This site on a PilZ domain-containing protein from Carnobacteriaceae posed a problem of mixed chemistry: a binder had to cover exposed hydrophobic side chains while accommodating the polar strand residues and charged loops around them. All structures and outcomes were computed, so each change in binding is a prediction rather than a measurement.

Target sequence: MLNRRRLFRVRIKGFEQATMINYANKKSTYNIILINISGNGLSFMSRKKFPISKYNKYTFRFELEGEKFELEGYIVRNSFKEEDRYIKYGVKLITLSTKKESELIRRINKYQSRHYRNNILEDQKY

Starting antibody Fv, numbered sequentially along each chain: VH: QVQLQESGPGLVKPSQTLSLTCSFSGFSLSSKYDGVGWIRQPSGKGLEWLAHIRYNDRKNYNPSLKSRLTISKDTSKNQVSLKITSVTAADTAVYFCARLRAPPFRFSSWGQGTLVTVSS VL: DIQMTQSTSSLSASVGDRVTITCRASQSIDGFLNWYQQKPGKAVKLLIYWADYLQSGVPSRFSGSGSGTDYTLTISSLQQEDFATYFCQQTVGGKFTFGQGTKLEIK

Backbone model:
């Protein structure tokens, strides 16, 4: 049976430029490339090194078709792409209320072009 | 081989709408790594980015010109169009289209440009 | 908006010289910077992207460097065909700004 705690997830296909902000460190701001986002995480790439730590919380700010988004999370993994000389990071998003999570998913899906339905169905298989 | 070619009216009167078409070959807007952008250059001046459109119909516009710009694509024809409304003499320039690659964003191949003159 | 400044509008050098062209951003751009070459009568050519990645087919005498707000294009041994105008471009947030250009004249 499906995992009822995760009824649906949305994937952003393609990449987006985003801002990663650490408010606790004199507001450090970093420009990154957002690769994908789902209901519980996102991944991004950068040429800068960032530590894996649940104590280093970042705000991820980006814009999709004029709509602004702001998500909070921490880095949980990385992998180095030697051929392309960049680092791919995995981020665990800090849990939102069920209402806010549903609204976030709805807003992300609003910009999804012709693949909106496929992304929803794929995520619901969790 | 990647090729891009701009097509435009050459001469446009003030207050009219300038329409440009970019026809390209050697890549497709069905690829998630691809888009097309428009850049202009007034005579003797620098480059000014206008807009770009990506495979998934994502659009970005120069903020100072956004109210006057419309970009669109026809993926099946390998064409991208740009419209600029309410033109003035300040819009006289050579207009380029270029292949936008990502990630990261870069204009990897450019057309030769087409001159558009705004004159009464 | 992020402004890009190329403080030198033109410079002259001789074949064989090492030439540097600088570009400064009004705020940190984290290496989201490209370099282009423009010659009269020719299509604009991408040289360097993401601060220091050499575009395919570009001679290895071209290189890029920099971080934060300050970026440099270097030509290690100037050739006759390098007479051109060079532009930097920032790409942060998918909204692009070019520098004003630096015209390289060969003596």
């Amino acid at each position: 049976m499906l995992n009822r705690r995760r009824l649906f997830r949305v994937r952003i296909k393609g990449f987006e430029q985003a801002t990663m902000i650490n408010y606790a460190n004199k507001k450090s701001t970093y420009n990154i490339i957002l690769i994908n986002i789902s209901g519980n995480g996102l991944s991004f790439m950068s040429r800068k090194k960032f530590p894996i730590s649940k104590y280093n919380k970042y705000t991820f700010r980006f814009e999709l078709e004029g709509e602004k988004f702001e998500l909070e999370g921490y880095i949980v993994r990385n992998s180095f792409k030697e051929e392309d000389r960049y680092i791919k990071y995995g981020v665990k998003l800090i849990t939102l209320s069920t209402k806010k999570e549903s609204e976030l998913i709805r807003r992300i899906n609003k910009y999804q072009s012709r693949h909106y339905r496929n992304n929803i169905l794929e995520d619901q298989k969790y | 081989q990647v090729q891009l070619q701009e097509s435009g009216p050459g001469l446009v009167k003030p207050s009219q709408t300038l329409s440009l078409t970019c026809s390209f070959s050697g890549f497709s807007l069905s690829s998630k790594y691809d888009g097309v952008g428009w850049i202009r250059q007034p005579s003797g001046k620098g480059l000014e980015w206008l807009a770009h459109i990506r495979y998934n119909d994502r659009k970005n516009y120069n903020p100072s010109l956004k109210s006057r710009l419309t970009i669109s694509k026809d993926t099946s024809k390998n064409q991208v169009s740009l419209k600029i409304t309410s033109v003035t003499a300040a819009d006289t320039a050579v207009y380029f289209c270029a292949r936008l690659r990502a990630p990261p964003f870069r204009f990897s191949s450019w057309g030769q440009g087409t001159l558009v003159t705004v004159s009464s | 908006d992020i402004q890009m400044t190329q403080s030198t509008s033109s410079l002259s050098a001789s074949v064989g010289d090492r030439v540097t062209i600088t570009c400064r951003a009004s705020q940190s751009i984290d290496g989201f910077l490209n370099w282009y070459q423009q010659k009269p009568g020719k299509a604009v050519k991408l040289l360097i992207y993401w601060a220091d990645y050499l575009q395919s087919g570009v001679p290895s005498r071209f290189s890029g460097s920099g971080s934060g707000t300050d970026y440099t294009l270097t030509i290690s041994s100037l050739q006759q065909e390098d007479f051109a105008t060079y532009f930097c471009q920032q790409t942060v947030g998918g909204k692009f700004t070019f520098g004003q250009g630096t015209k390289l004249e060969i003596k």

At the start, VL Phe32, VL Trp50 and VH Pro103 gathered around target Ile33. VL Asp52 paired with target Arg47 and Arg85, and VH Arg54 and Arg58 with target Glu16. Each mutant was built on the best design so far, called the baseline.

The mutant combining VH R54I with VL T91S/G94H was predicted to perform on a par with the baseline and was not kept. VH Ile54 traded a salt bridge to target Glu16 and a hydrogen bond to the Phe15 backbone for packing against Phe15. VL His94 now bonded to that backbone, possibly compensating, while VL residue 91 still only grazed target Gln17.

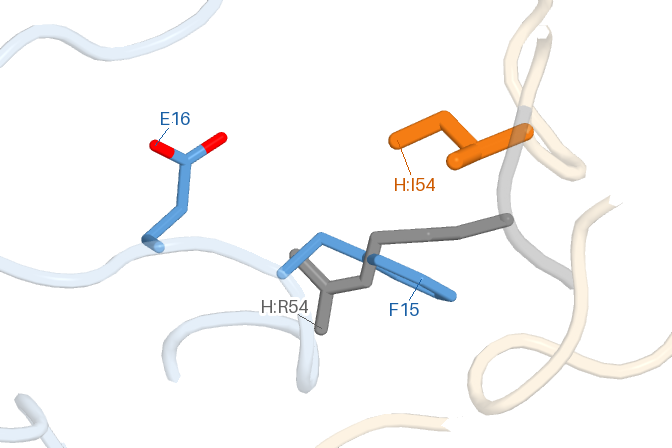
VH R54I is shown with target Phe15 and Glu16, with the old side chain gray, the new one orange and target residues blue. Each close-up shows one of several predicted models, with close polar atoms joined by dashes; the discussion ignores those that don't recur across predictions.

VH Y33E/Y55M/N60R outperformed the baseline in prediction and replaced it. VH Glu33 rested against target Phe15, where the tyrosine had made no steady contact. VH Met55 brushed target Asn119 and Glu122, and VH Arg60 came near target Glu16 and Glu63, plausibly suiting their negative charge. VL Asp30 also gained a salt bridge to target Lys48. No single edit could be credited.

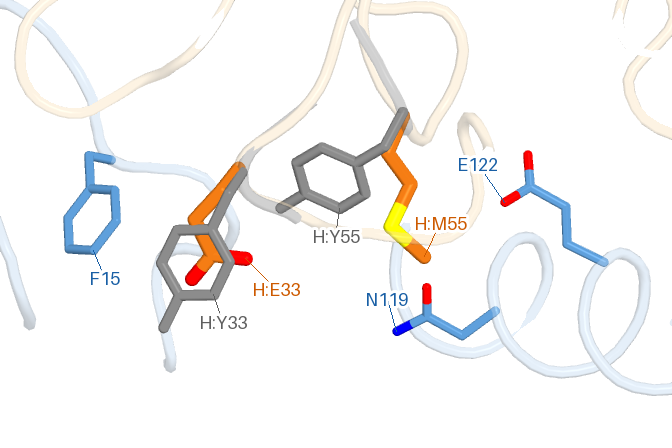
VH Y33E/Y55M is shown with target Phe15, Asn119 and Glu122, the old binder laid onto the new pose.

VH S30R/R60D with VL I29Y was expected to bind less tightly than the baseline and was dropped. VH Arg30 hardly reached the target, and VH Asp60 lost touch with target Glu16 and Glu63, perhaps repelled. VL Tyr29 leaned on target Asn31, while neighboring VL Asp30 lost its packing and a hydrogen bond there, suggesting competition for the same residue.

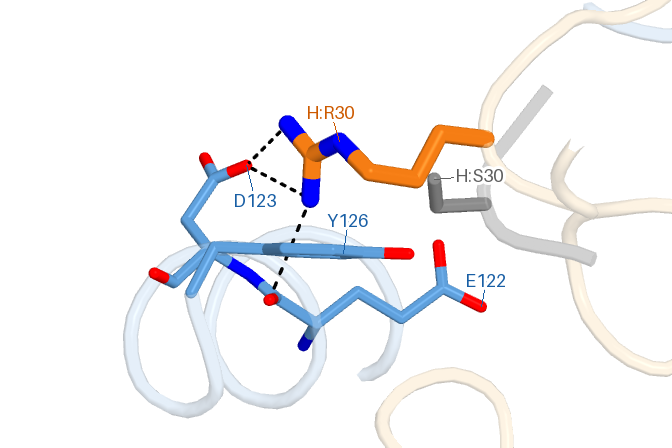
VH S30R is shown with target Glu122, Asp123 and Tyr126.

With VH A102S, predicted binding was untouched, and the baseline stayed. Alanine and serine both only skimmed target Phe15, so the added hydroxyl apparently found nothing useful to do.

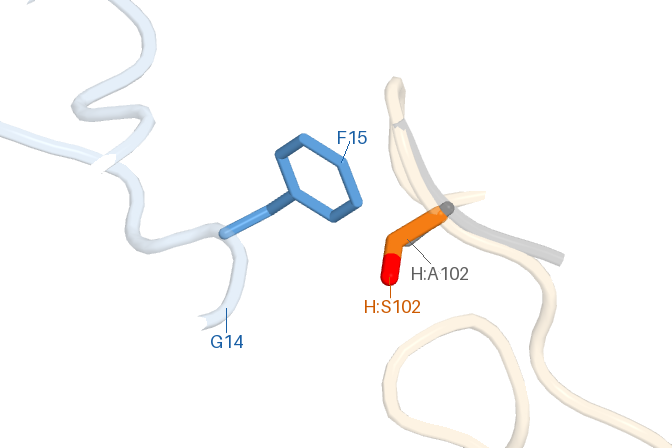
VH A102S is shown with target Gly14 and Phe15.

Modelling VL S28L suggested unchanged binding, and the edit was not kept. Either side chain lay at the fringe of target Asn31. The salt bridge from VL Asp30 to target Lys48 disappeared without evident cost, implying that it contributed little.

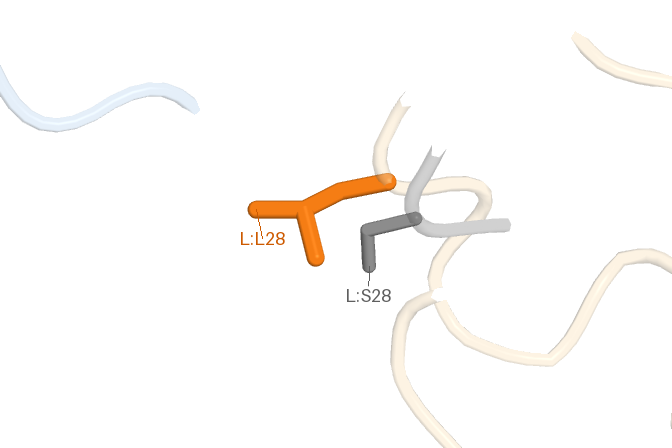
VL S28L is shown, with no target residue close enough to draw.

VH P103A with VL Y53Q performed worse than the baseline in prediction and was set aside. VH Pro103 had covered target Phe15, Ile33 and Met45, whereas alanine reached only Phe15. VL Tyr53 had lain against target Arg47, Asp84 and Arg85 and bonded to the Asp84 backbone, but glutamine scarcely met the arginines. VL Asp52 also lost its bridge to target Arg85. Both edits removed a ring's packing surface, and either could have been responsible.

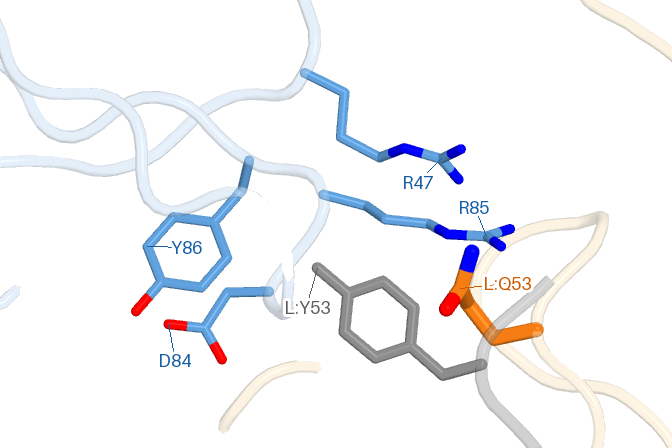
VL Y53Q is shown with target Arg47, Asp84, Arg85 and Tyr86.

The pairing of VH K32E with VL F32A fell far below the baseline in predicted binding and was discarded. VH Lys32 had contacted target Gly14, and VL Phe32 had spanned target Gln17, Asn31, Ile32 and Ile33. The mutant could not be placed reliably, so its contacts were unknown. The lost aromatic ring, the reversed charge or both might have caused the drop.

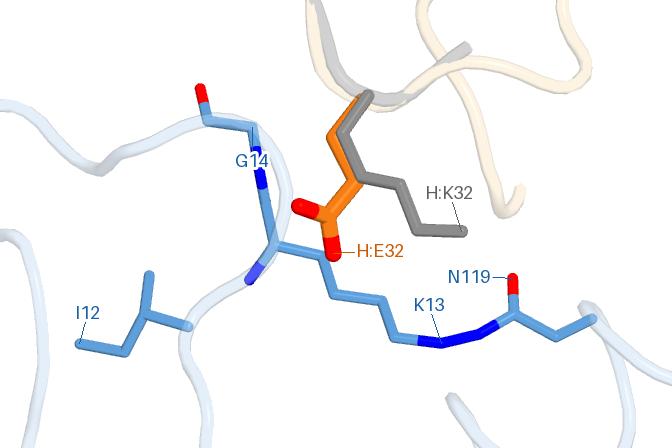
VH K32E is laid onto the earlier design's pose, with target Ile12, Lys13, Gly14 and Asn119.

The VH N56Y mutant was expected to bind about as well as the baseline, which was retained. Tyrosine kept the asparagine's packing against target His115, added a backbone hydrogen bond there and reached Asn119. Meanwhile, VH Lys32 came off target Gly14, so the gains and loss may have cancelled.

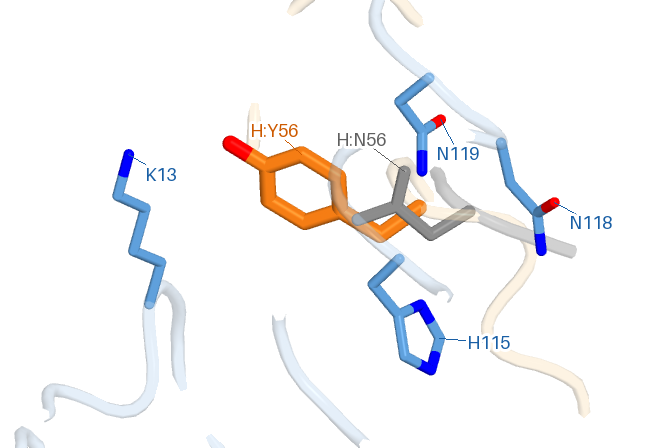
VH N56Y is shown with target Lys13, His115, Asn118 and Asn119.

With VL D30Y/W50F/Y53R, predicted binding was severely compromised, and the edits were rejected. VL Asp30 had hydrogen-bonded to target Asn31, VL Trp50 had covered target Ile33, Met45, Arg47 and Tyr86, and VL Tyr53 had lain along target Arg47 and Arg85. No dependable pose emerged. Lost hydrogen bonds, a smaller ring and a positive charge beside the target's arginines were all plausible causes.

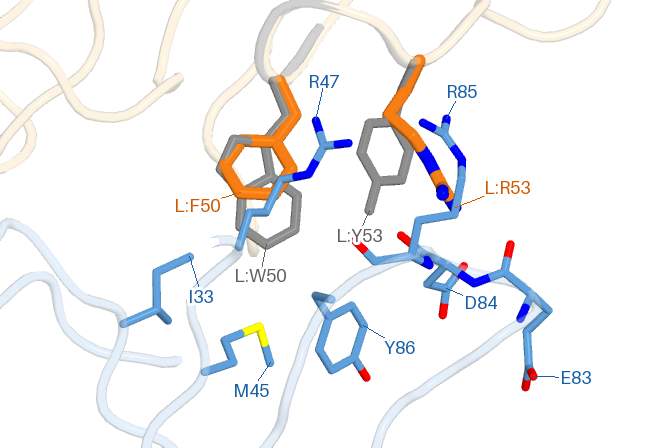
VL W50F/Y53R is laid onto the earlier design's pose, with target residues including Ile33, Met45, Arg47, Arg85 and Tyr86.

Modelling VL D30G/W50Y suggested far poorer binding, and the baseline stood. Again the complex was too uncertain to read. Glycine had no carboxylate to offer target Asn31, and tyrosine probably could not cover the surface that the indole had. Keeping VL Tyr53 was therefore not enough, although the effects at VL positions 30 and 50 remained unseparated.

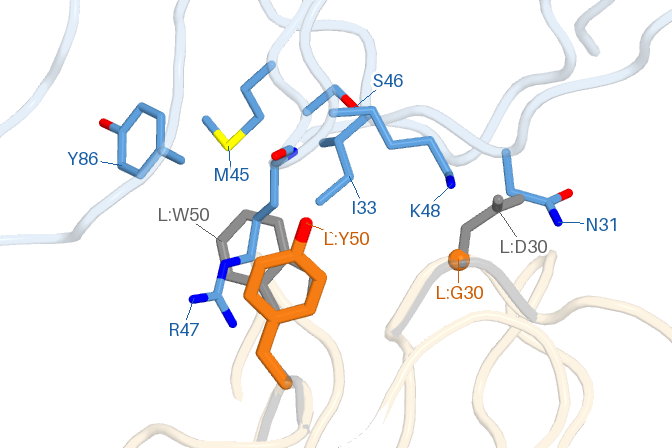
VL D30G/W50Y is laid onto the earlier design's pose, with target residues including Asn31, Ile33, Met45, Arg47 and Lys48.

VH K32R was predicted to perform better than the baseline and was carried forward. Lysine had rested only on target Gly14. Arginine also reached Phe15, hydrogen-bonded to Asn36 and formed a salt bridge with Glu122. VH Glu33 additionally engaged target Lys125 and Tyr126, and VH Pro103 met target Tyr126. Since charge was conserved, the gain probably came from the reach and hydrogen-bonding capacity of the flat guanidinium group.

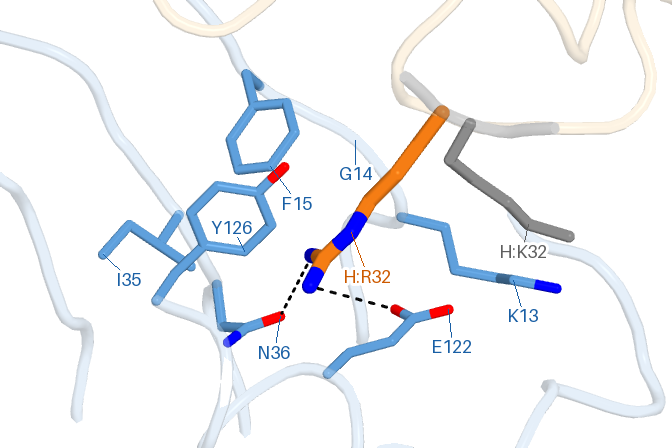
VH K32R is shown with target residues including Gly14, Phe15, Asn36 and Glu122.

VL G31D/G93P surpassed the baseline in predicted binding and became the new one. Where glycine had grazed target Gln17, VL Pro93 fitted against target Gln17, Ala18 and Asn31. VL Thr91 and Val92 gained backbone hydrogen bonds to target Gln17, though VL Lys95 lost a salt bridge to target Glu63. Proline may have steadied the loop, but VL Asp31, just within reach of target Arg47, could also have helped.

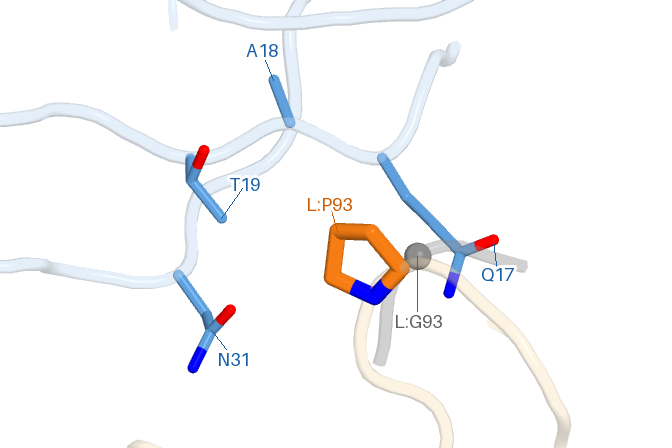
VL G93P is shown with target Gln17, Ala18, Thr19 and Asn31.

VH P103F with VL S28L was expected to bind less tightly than the baseline and was not adopted. VH Phe103 still touched target Phe15, Ile33 and Met45, but both it and VH Glu33 lost target Tyr126, and VH Arg32 sat near the like charge of target Lys13. VL Leu28 remained peripheral and had been neutral alone on an earlier baseline, making the bulky phenylalanine the likelier cause.

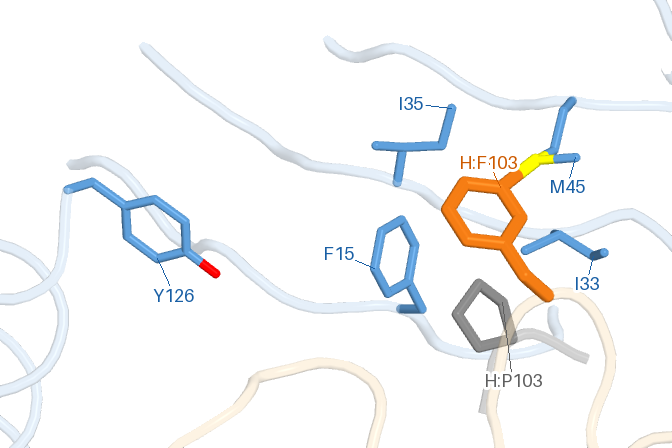
VH P103F is shown with target Phe15, Ile33, Ile35, Met45 and Tyr126.

With VH R32E/R60E, predicted binding was greatly weakened, and the baseline was kept. In that baseline, VH Arg32 bonded to target Asn36 and the Ile35 backbone and paired with Asp123, while VH Arg60 bridged to target Glu16 and bonded to the Glu63 backbone. The glutamates lost all of these interactions, consistent with acids having been placed opposite acids.

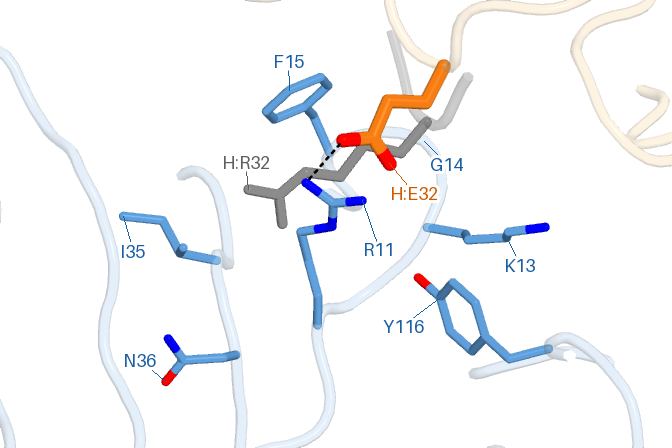
VH R32E is shown with target residues including Lys13, Gly14, Phe15, Ile35 and Asn36.

The best design overall carried VH K32R/Y33E/Y55M/N60R and VL G31D/G93P. It had a confidently modelled interface and was predicted to bind far better than the start.

Final sequence: VH: QVQLQESGPGLVKPSQTLSLTCSFSGFSLSSREDGVGWIRQPSGKGLEWLAHIRMNDRKRYNPSLKSRLTISKDTSKNQVSLKITSVTAADTAVYFCARLRAPPFRFSSWGQGTLVTVSS VL: DIQMTQSTSSLSASVGDRVTITCRASQSIDDFLNWYQQKPGKAVKLLIYWADYLQSGVPSRFSGSGSGTDYTLTISSLQQEDFATYFCQQTVPGKFTFGQGTKLEIK

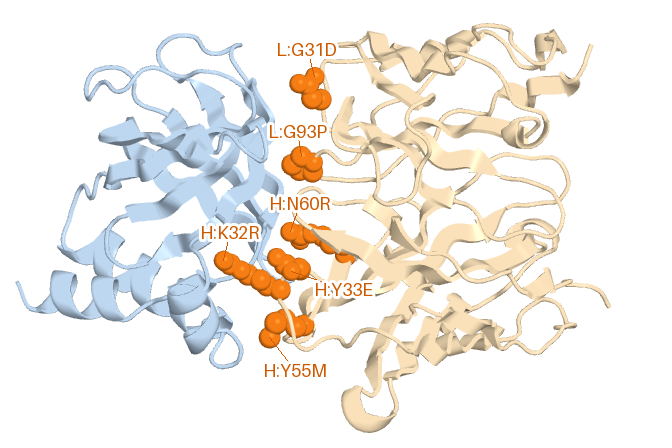
The final complex is shown with the target pale blue, the binder pale orange and side chains that differ from the start as orange spheres.

The predictions favored rings over the hydrophobic center of the site: VL Phe32 on target Ile33, VL Trp50 on target Met45 and Tyr86, and compact VH Pro103 on target Phe15, Ile33 and Met45. Beside these, they favored VL Pro93 against target Gln17 and VL Tyr53 along target Arg47 and Arg85. Around the rim, they favored complementary polar groups, with VH Arg32 and Arg60 facing target acids, VL Asp52 facing target arginines and VL Asp30 bonding to target Asn31. Only the gain from VH Arg32 was isolated by a single edit, and the other preferences were inferred from contacts or grouped edits. On that evidence, the changes to avoid were acids at VH 32 and 60, a smaller or bulkier residue at VH 103, loss of VL Asp30, and shrinking or replacing the aromatics at VL 32, 50 and 53.